Designing a minibinder against an Acaryochloris DUF2004 protein

The target is a DUF2004 domain-containing protein from Acaryochloris.

Target sequence: MFEIPYFGKIDNQNLPDYLETEIQFDKKSVELDLNFEALSLGEVELHQIKVFLGLLPQNIRLAQKYLNHLAKDNELVVEYFECHQDLIEDYGLRLELGTLILTRVGIYPSNECYSVFDFTFPNDLSDRFLSVVLNHDSCLIDITHES

Starting binder sequence: DRDEARRRFLLLRLQWFFRRLFRKLRRYRGDPEKRERLFRRFMRRQRPAIEEFRDELIRFLDRYFRR

In silico complex, binder last:
């Protein structure tokens, strides 16, 4: 048995395909999921999960920082907001990255793309994400438009 | 192998999108027109990934619905 933040005790000899829970960050609900499918995890990998999740609020703030540093004329940003013209017109939403909120954090142990921070419009208005991908050391791997 | 690790990441990403879809379909259980629009849009967007990971996806869905 191994204890990790947010999920409690895990039997690394009988891992499920995934675990998921809901956390609060800045008074908003965020999905947190941990994706094990077909993995065998040793003590090193389990420790990495413990460390990353132990710093989750800091890692969320870091992901927000990476997203917010994109220039407004960045092709990714322009493309993302072009996909949402009706939402902007219908709801008076501003065309800026600060309008987006974090809705999900996904953890993928033993992958270079270790964590995914999915940002989108509030109130489930969009099924498209700007996703910040960090490695297990919280270094930026990529920022992508996901749908 | 890095190619296999990336392929696995993309598969797990697709599985998460399916979990999200199923939650939305349950949310709109009383609205068949909205459920159909959600399903059609999802399938259109995910079609390349679904074709890439067809066998793995079938196994995931089988496990998911046995819960």
């Amino acid at each position: 048995m191994f204890e990790i933040p947010y999920f409690g005790k895990i039997d690394n000899q009988n891992l499920p395909d995934y675990l998921e829970t809901e956390i609060q960050f800045d008074k908003k609900s965020v999905e947190l999921d941990l994706n094990f499918e077909a993995l065998s995890l040793g003590e090193v990998e389990l420790h990495q999960i413990k460390v990353f999740l132990g710093l989750l609020p800091q890692n969320i703030r870091l992901a927000q920082k990476y997203l917010n540093h994109l220039a407004k004329d960045n092709e990714l940003v322009v493309e993302y907001f072009e996909c949402h013209q009706d939402l902007i017109e219908d709801y008076g939403l501003r065309l800026e990255l600060g309008t987006l909120i974090l809705t999900r954090v996904g953890i993928y142990p033993s992958n270079e793309c270790y964590s995914v921070f999915d940002f989108t419009f509030p109130n489930d208005l969009s099924d498209r994400f700007l996703s910040v991908v960090l490695n297990h050391d919280s270094c930026l791997i990529d920022i992508t438009h996901e749908s | 192998d890095r190619d296999e690790a990336r392929r696995r990441f993309l598969l797990l990403r697709l599985q998460w999108f399916f979990r999200r879809l199923f939650r939305k379909l349950r949310r709109y259980r009383g609205d068949p027109e909205k459920r159909e629009r959600l399903f059609r849009r999802f399938m259109r967007r995910q079609r390349p990934a679904i074709e890439e990971f067809r066998d793995e996806l079938i196994r995931f869905l089988d496990r998911y619905f046995r819960r």

Every structure and binding outcome here comes from a computed prediction, and none has been measured.

The first variant changes binder arginine 19 to alanine, phenylalanine 60 to tyrosine and arginine 63 to isoleucine. Its predicted affinity trails far behind that of the starting sequence, which remains the working design. Originally, Arg19 on the binder's first helix rests against target Tyr18 and forms a salt bridge with Glu20, while Arg63 on the second helix pairs with target Asp17 and Glu37. The variant cannot be placed reliably on the target, perhaps because those acidic residues lose their positive partners.

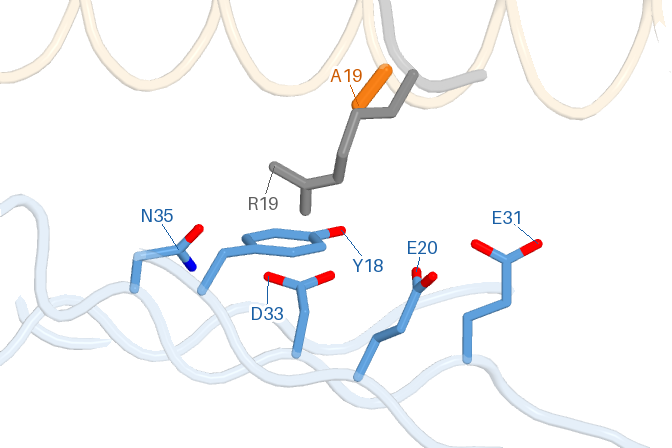
Arginine 19 to alanine, with the old side chain gray, the new one orange and target residues, including Tyr18 and Glu20, blue. In every panel, a dashed line is a polar contact in that particular model; only those that persist from model to model count as bonds in the text.

Changing arginine 8 to leucine, lysine 24 to leucine and arginine 67 to glutamine gives far weaker predicted binding than the working design. Binder Arg8 ordinarily hydrogen bonds to the backbone of target Phe36 and Glu37, Lys24 pairs with target Asp124, and the terminal Arg67 bonds to target Tyr18. Leucine side chains offer neither charge nor hydrogen bonds, though without a dependable model of this complex the loss cannot be traced further.

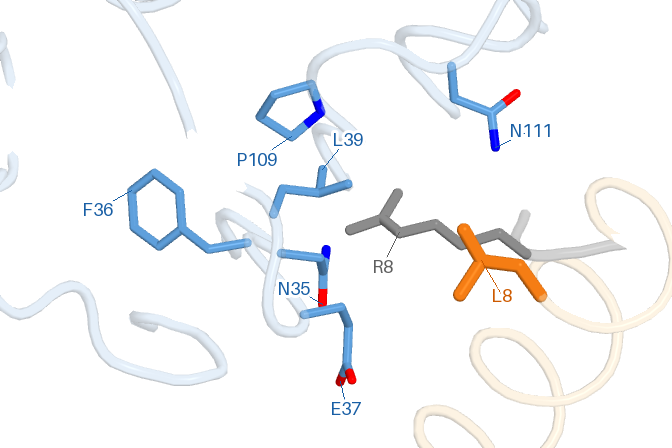
Arginine 8 to leucine, near target Phe36, Glu37 and Leu39.

The variant with phenylalanine 9 to serine and arginine 63 to tyrosine, set against the working design, is predicted to be a far weaker binder. Phe9, on the binder's first helix, covers a patch formed by target Tyr108, Cys113 and Val116, for which serine is probably too small and polar. The salt bridges of binder Arg63 also disappear. Neither new residue keeps a stable contact, and the binder docks differently.

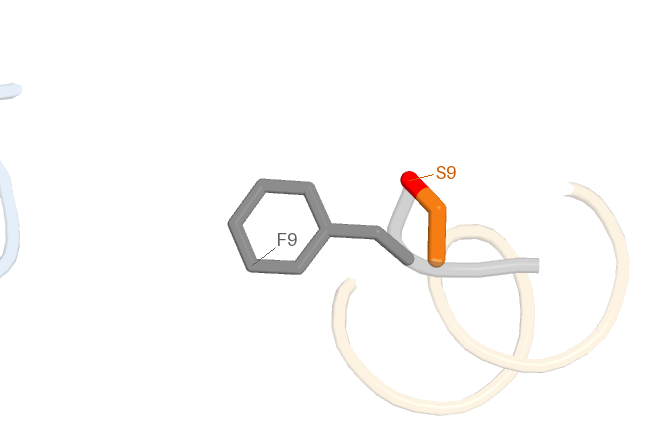
Phenylalanine 9 to serine, with the old binder superimposed on the new pose.

With tryptophan 16 to tyrosine and phenylalanine 60 to alanine, the binder is expected to bind more weakly than the working design. Trp16, midway along the first helix, hydrogen bonds to target Glu31 and Asp33 and lies against Glu31, Arg104 and Phe129. The smaller tyrosine ring loses Asp33 and Phe129, which may explain the decline. Binder Ala60 only grazes target Glu37, but removing a large ring there could also affect the binder's own packing.

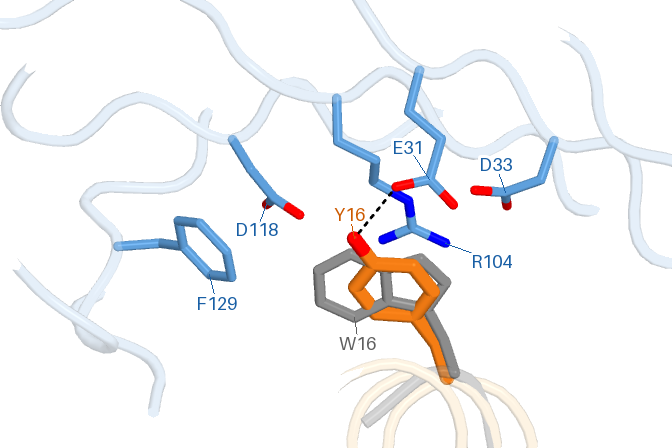
Tryptophan 16 to tyrosine, among target Glu31, Asp33, Arg104 and Phe129.

The binder is next altered by arginine 19 to isoleucine and tyrosine 64 to tryptophan. Its modelled grip loosens greatly, and no convincing complex emerges. Isoleucine cannot reproduce the salt bridge to target Glu20. Binder Tyr64, on the second helix, only brushes target Tyr18 to begin with, although a bulkier ring could bring problems of its own.

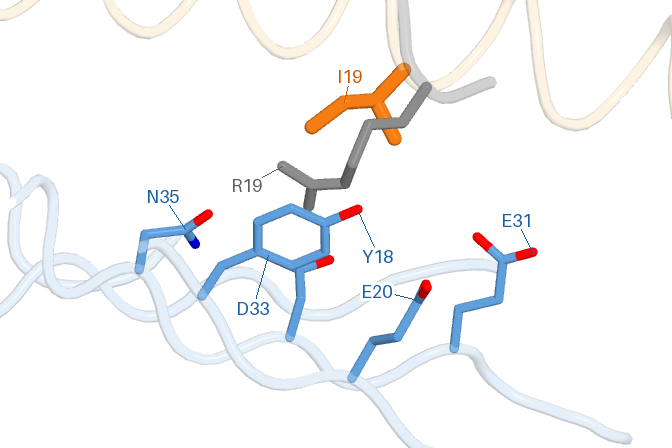
Arginine 19 to isoleucine, beside target Tyr18 and Glu20.

The predicted affinity conferred by arginine 19 to proline and arginine 41 to tyrosine falls far short of the working design's. These arginines supply salt bridges to target Glu20 and Asp127, respectively, and both replacements are neutral. Proline also lacks the backbone hydrogen that a helix needs, so it may distort the first helix. The variant's position on the target is uncertain.

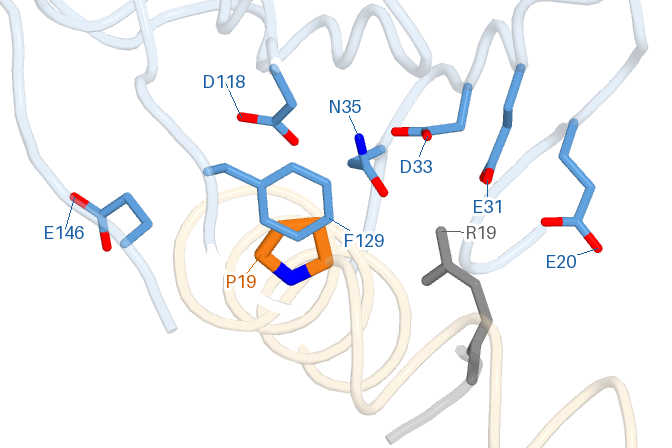
Arginine 19 to proline, overlaid on the earlier pose near target Glu20, Glu31 and Asp33.

Against the working design, phenylalanine 9 to tryptophan with glutamine 46 to leucine comes out weaker in the prediction. Binder Trp9 still covers target Tyr108, Cys113 and Val116, so the larger ring finds no new partner. On the second helix, Leu46 cannot make glutamine's hydrogen bond to the backbone of target Ser147. Binder Arg19 also loses target Glu20, and new salt bridges to target Asp127 apparently fail to compensate.

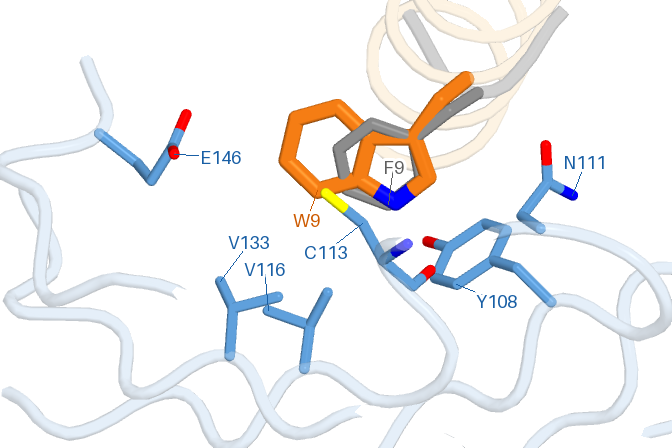
Phenylalanine 9 to tryptophan, beside target Tyr108, Cys113 and Val116.

The variant with arginine 20 to histidine and lysine 34 to arginine is a stronger predicted binder than the working design. On the first helix, Arg20 pairs with target Asp124 and leans on Asp127 and Phe129, whereas histidine keeps only Phe129. Binder position 34, on the second helix, has no lasting target contact before or after. A compact ring may suit the aromatic neighbor, but the contacts do not really explain the gain. Both replacements enter the working design.

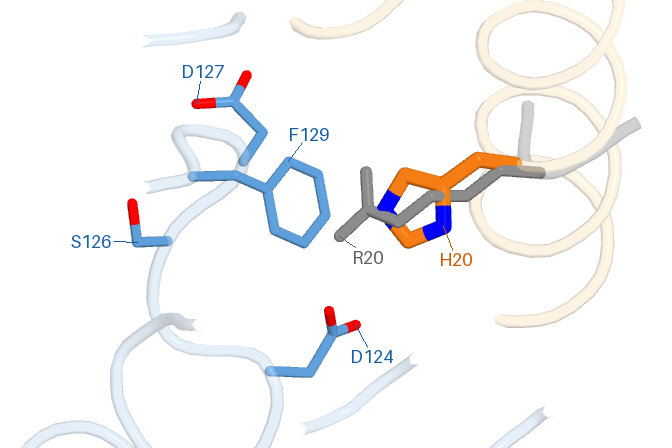
Arginine 20 to histidine, near target Asp124, Asp127 and Phe129.

A variant carrying tryptophan 16 to tyrosine and arginine 45 to phenylalanine is expected to show far weaker binding than the new working design. Binder Tyr16 keeps target Glu31 and Arg104 but gives up Tyr18, Asp33 and Phe129. On the second helix, Phe45 loses arginine's salt bridge to target Asp127 and lies against Arg128, Glu146 and Ser147. The reduced coverage at position 16 is a plausible cause, though the two effects are not separated.

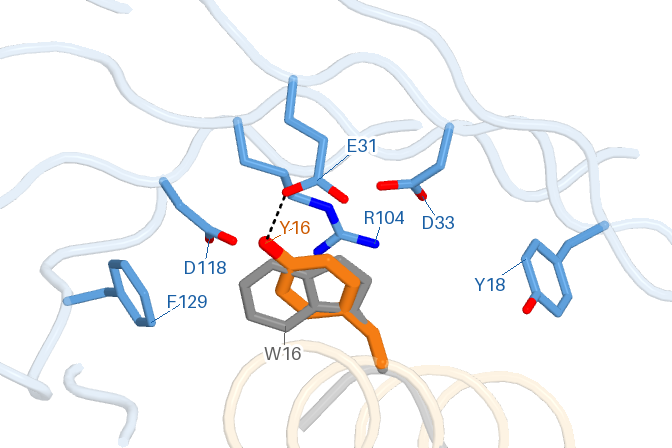
Tryptophan 16 to tyrosine, with target Tyr18, Glu31, Asp33 and Phe129.

The binder now takes arginine 19 to tryptophan, tyrosine 28 to glutamine and arginine 41 to tyrosine. Its computed hold on the target becomes much looser, with no trustworthy docking arrangement. In the working design, Arg19 now only rests on target Tyr18, Tyr28 skims target Asp124, and Arg41 pairs with target Asp127. Removing positive charge opposite such an acidic surface may contribute.

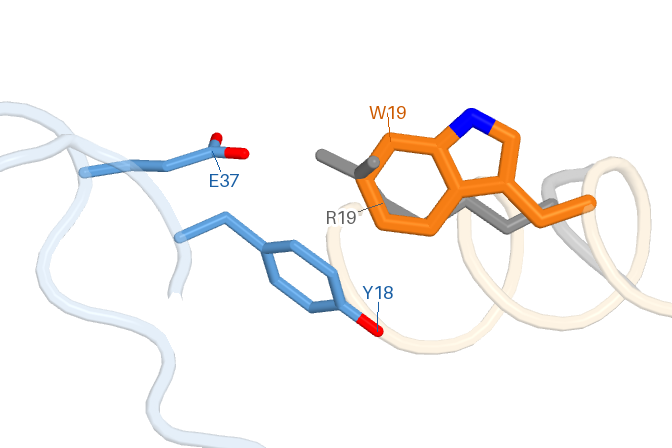
Arginine 19 to tryptophan, near target Tyr18 and Glu37.

The predicted affinity conferred by alanine 5 to glutamine, arginine 45 to phenylalanine and glutamine 46 to asparagine exceeds that of the working design. Early in the first helix, Gln5 keeps alanine's backbone hydrogen bond to target Asn111, and adds packing there and a bond to the backbone of Glu112. Binder Phe45 gives up the salt bridge to target Asp127, but removes a positive charge beside target Arg128 and extends its packing to Glu146. The shorter Asn46 still bonds to the backbone of target Ser147. Added contact and less repulsion could both help, and all three replacements are carried forward.

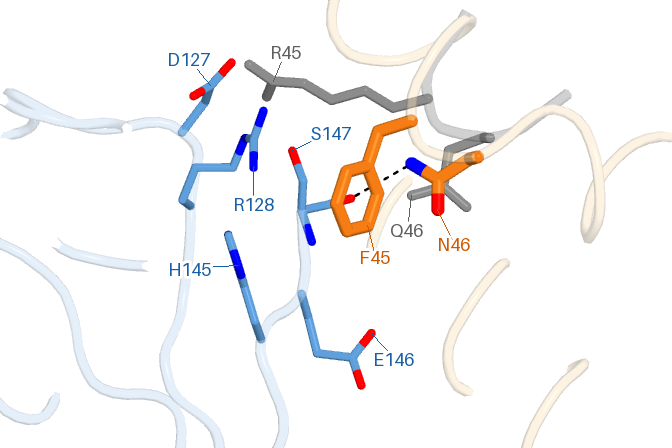
Arginine 45 to phenylalanine and glutamine 46 to asparagine, beside target Arg128, Glu146 and Ser147.

Compared with this working design, tryptophan 16 to tyrosine plus phenylalanine 17 to glycine is predicted to be weaker. Binder Tyr16 again misses target Tyr18, Asp33 and Phe129. Its neighbor Phe17 normally lies against target Phe129, Glu146 and Ser147, while glycine scarcely reaches Ser147. Shrinking adjacent aromatic residues probably thins the packing, and glycine may make the helix less stable.

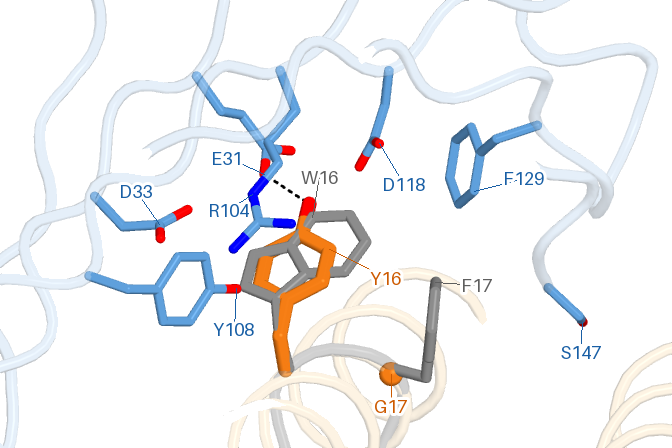
Tryptophan 16 to tyrosine and phenylalanine 17 to glycine, near target Asp33, Phe129 and Ser147.

The variant with arginine 23 to proline and phenylalanine 45 to leucine, set against the working design, is a weaker binder in the model. Proline removes the salt bridges from binder Arg23 to target Glu20 and Glu31, and may bend the first helix. Binder Leu45 retains target Ser147 but loses Arg128 and Glu146, which the broader ring reaches. Either replacement could account for the decline.

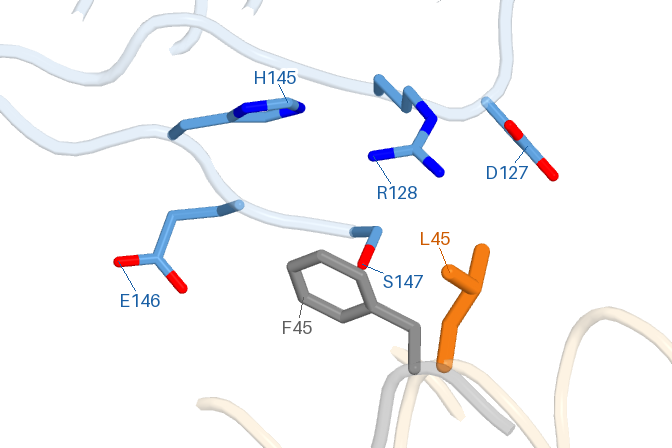
Phenylalanine 45 to leucine, beside target Arg128, Glu146 and Ser147.

Combining tryptophan 16 to tyrosine, phenylalanine 17 to glycine and lysine 24 to leucine is expected to give binding about on par with the working design, which stays unchanged. On the first helix, Leu24 trades lysine's salt bridge to target Asp124 and hydrogen bond to the Ser126 backbone for packing against Asp124 and Asp127. Since the other two replacements fare worse without it, leucine appears to compensate in this setting, possibly through a shift that lets binder Tyr16 reach target Phe129.

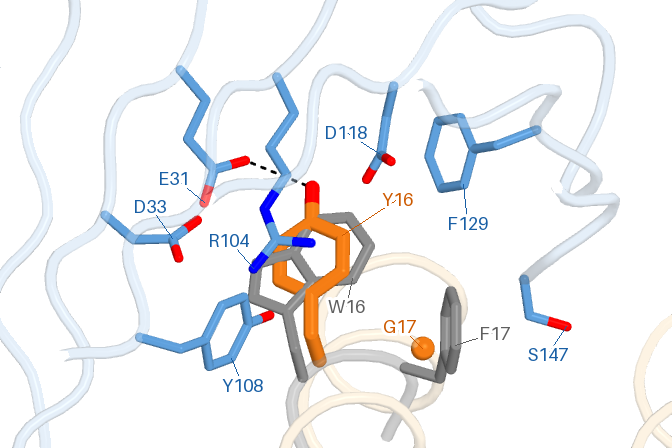
Tryptophan 16 to tyrosine and phenylalanine 17 to glycine, with target Glu31, Arg104 and Phe129.

The binder is then altered by phenylalanine 17 to tryptophan and tyrosine 28 to histidine. Its predicted grip loosens. Binder Trp17 touches the same target residues as phenylalanine, but nearby His20 loses target Phe129, perhaps displaced by the larger ring. Farther along the first helix, His28 lacks the hydrogen bond that tyrosine now makes to target Asp124.

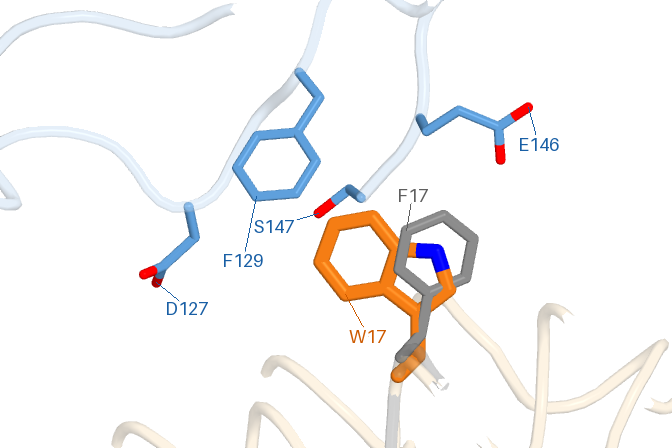
Phenylalanine 17 to tryptophan, near target Phe129, Glu146 and Ser147.

The computed affinity with glutamine 5 to leucine, tryptophan 16 to valine and arginine 19 to tryptophan lags far behind that of the working design. The binder settles in a different position, where Leu5 has none of glutamine's contacts with target Asn111 and Glu112. Binder Val16 leaves the site around target Glu31 for Cys113, and Trp19 moves from target Tyr18 to Glu37, Tyr108, Asn111 and Cys113. This suggests that the original residues help align the first helix.

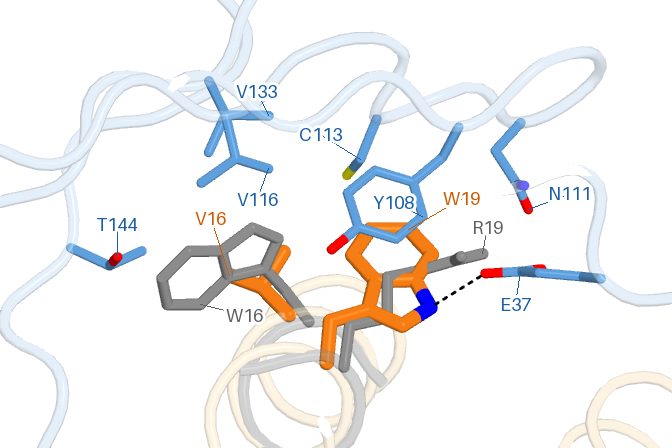
Tryptophan 16 to valine and arginine 19 to tryptophan, near target Glu37, Tyr108 and Cys113, with the old binder overlaid on the new pose.

Against the working design, tryptophan 16 to tyrosine, phenylalanine 17 to glycine and arginine 41 to aspartate together are predicted to be roughly equivalent, and are not kept. Binder Asp41 turns a salt bridge with target Asp127 into a meeting of like charges, yet it offsets the cost of the other two replacements. Its own contacts do not explain this, though a restored salt bridge from binder Arg19 to target Glu20 may help.

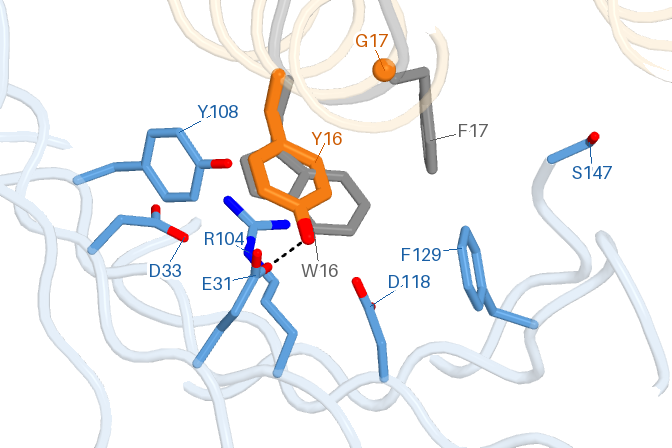
Tryptophan 16 to tyrosine and phenylalanine 17 to glycine, among target Glu31, Asp33 and Arg104.

The variant with phenylalanine 17 to tyrosine and arginine 19 to phenylalanine is a far weaker predicted binder than the working design. Binder Tyr17 gains a hydrogen bond to target Asp118 while binder Arg13 loses its salt bridge there, so the new hydroxyl may compete for that partner. Binder Phe19 still lies against target Tyr18, hinting that arginine contributes something beyond packing.

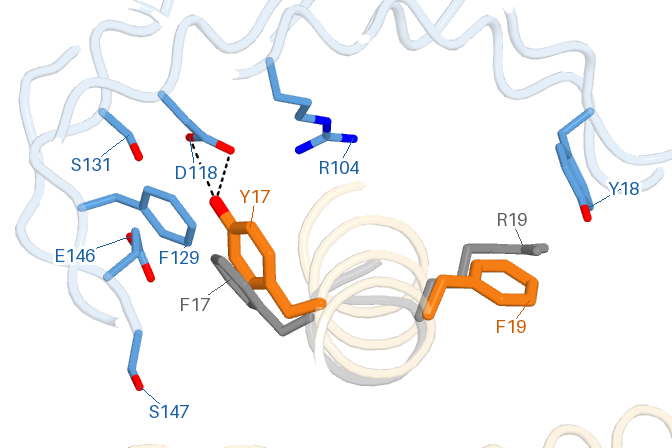
Phenylalanine 17 to tyrosine and arginine 19 to phenylalanine, with target Tyr18, Asp118 and Phe129.

With phenylalanine 17 to tyrosine, arginine 34 to leucine and asparagine 46 to threonine, the binder is expected to bind far more weakly than the working design. Here Tyr17 keeps phenylalanine's partners, and Leu34 loses only a faint touch on target Asp124. Binder Thr46 drops the hydrogen bond to target Ser147, while binder Leu38 and Phe45 lose target Asp127 and Glu146, respectively. The second helix may sit less snugly, although these changes look modest for so large a decline.

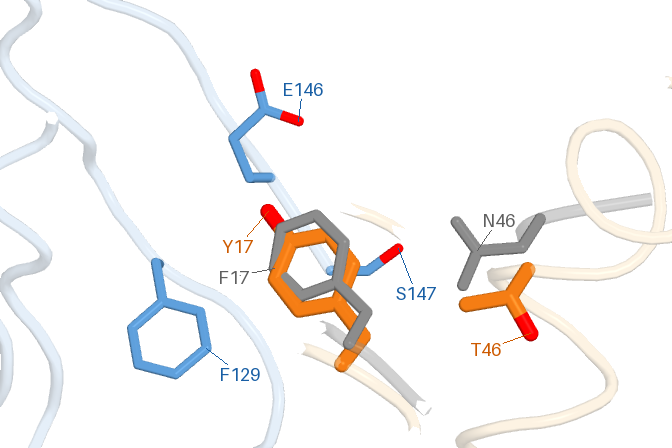
Phenylalanine 17 to tyrosine and asparagine 46 to threonine, beside target Phe129, Glu146 and Ser147.

The best design overall carries alanine 5 to glutamine, arginine 20 to histidine, lysine 34 to arginine, arginine 45 to phenylalanine and glutamine 46 to asparagine. It is predicted to bind far more strongly than the starting sequence, through a confidently modelled interface.

Final binder sequence: DRDEQRRRFLLLRLQWFFRHLFRKLRRYRGDPERRERLFRRFMRFNRPAIEEFRDELIRFLDRYFRR

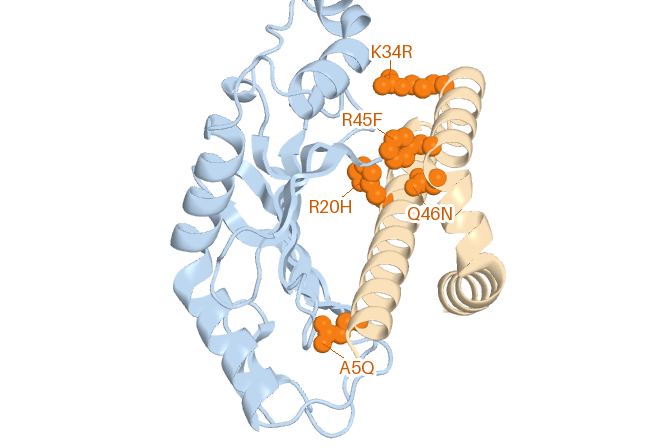
The whole final complex, with the target pale blue, the binder pale orange and the side chains that differ from the start as orange spheres.

For this target, the predictions favor a helix that lays aromatic side chains across the target's strands. Binder Phe9 covers target Tyr108, Cys113 and Val116, Trp16 combines broad packing with hydrogen bonds to target Glu31 and Asp33, and Phe17 and His20 meet target Phe129. Smaller residues at 16 and 17 keep pace only alongside a compensating replacement, and variants with larger rings at 9 or 17 fall behind.

Around this core, the favored design sets positive side chains against acidic ones: binder Arg13 with target Asp118, Arg23 with target Glu20 and Glu31, and Arg63 with target Asp17 and Glu37. Arginine at 19 looks especially worth keeping, since every variant lacking it fares far worse, although it is never replaced alone. Some salt bridges appear dispensable, including those from binder positions 20 and 45.

At the edges, the predictions favor a combination of glutamine at 5 reaching the target's Asn111 loop, phenylalanine at 45 beside target Arg128, and an amide at 46 that bonds to the backbone of target Ser147. They argue against proline within the first helix, a small polar residue at 9, and leucine or threonine at 46, with the caution that each of these appears only alongside other replacements.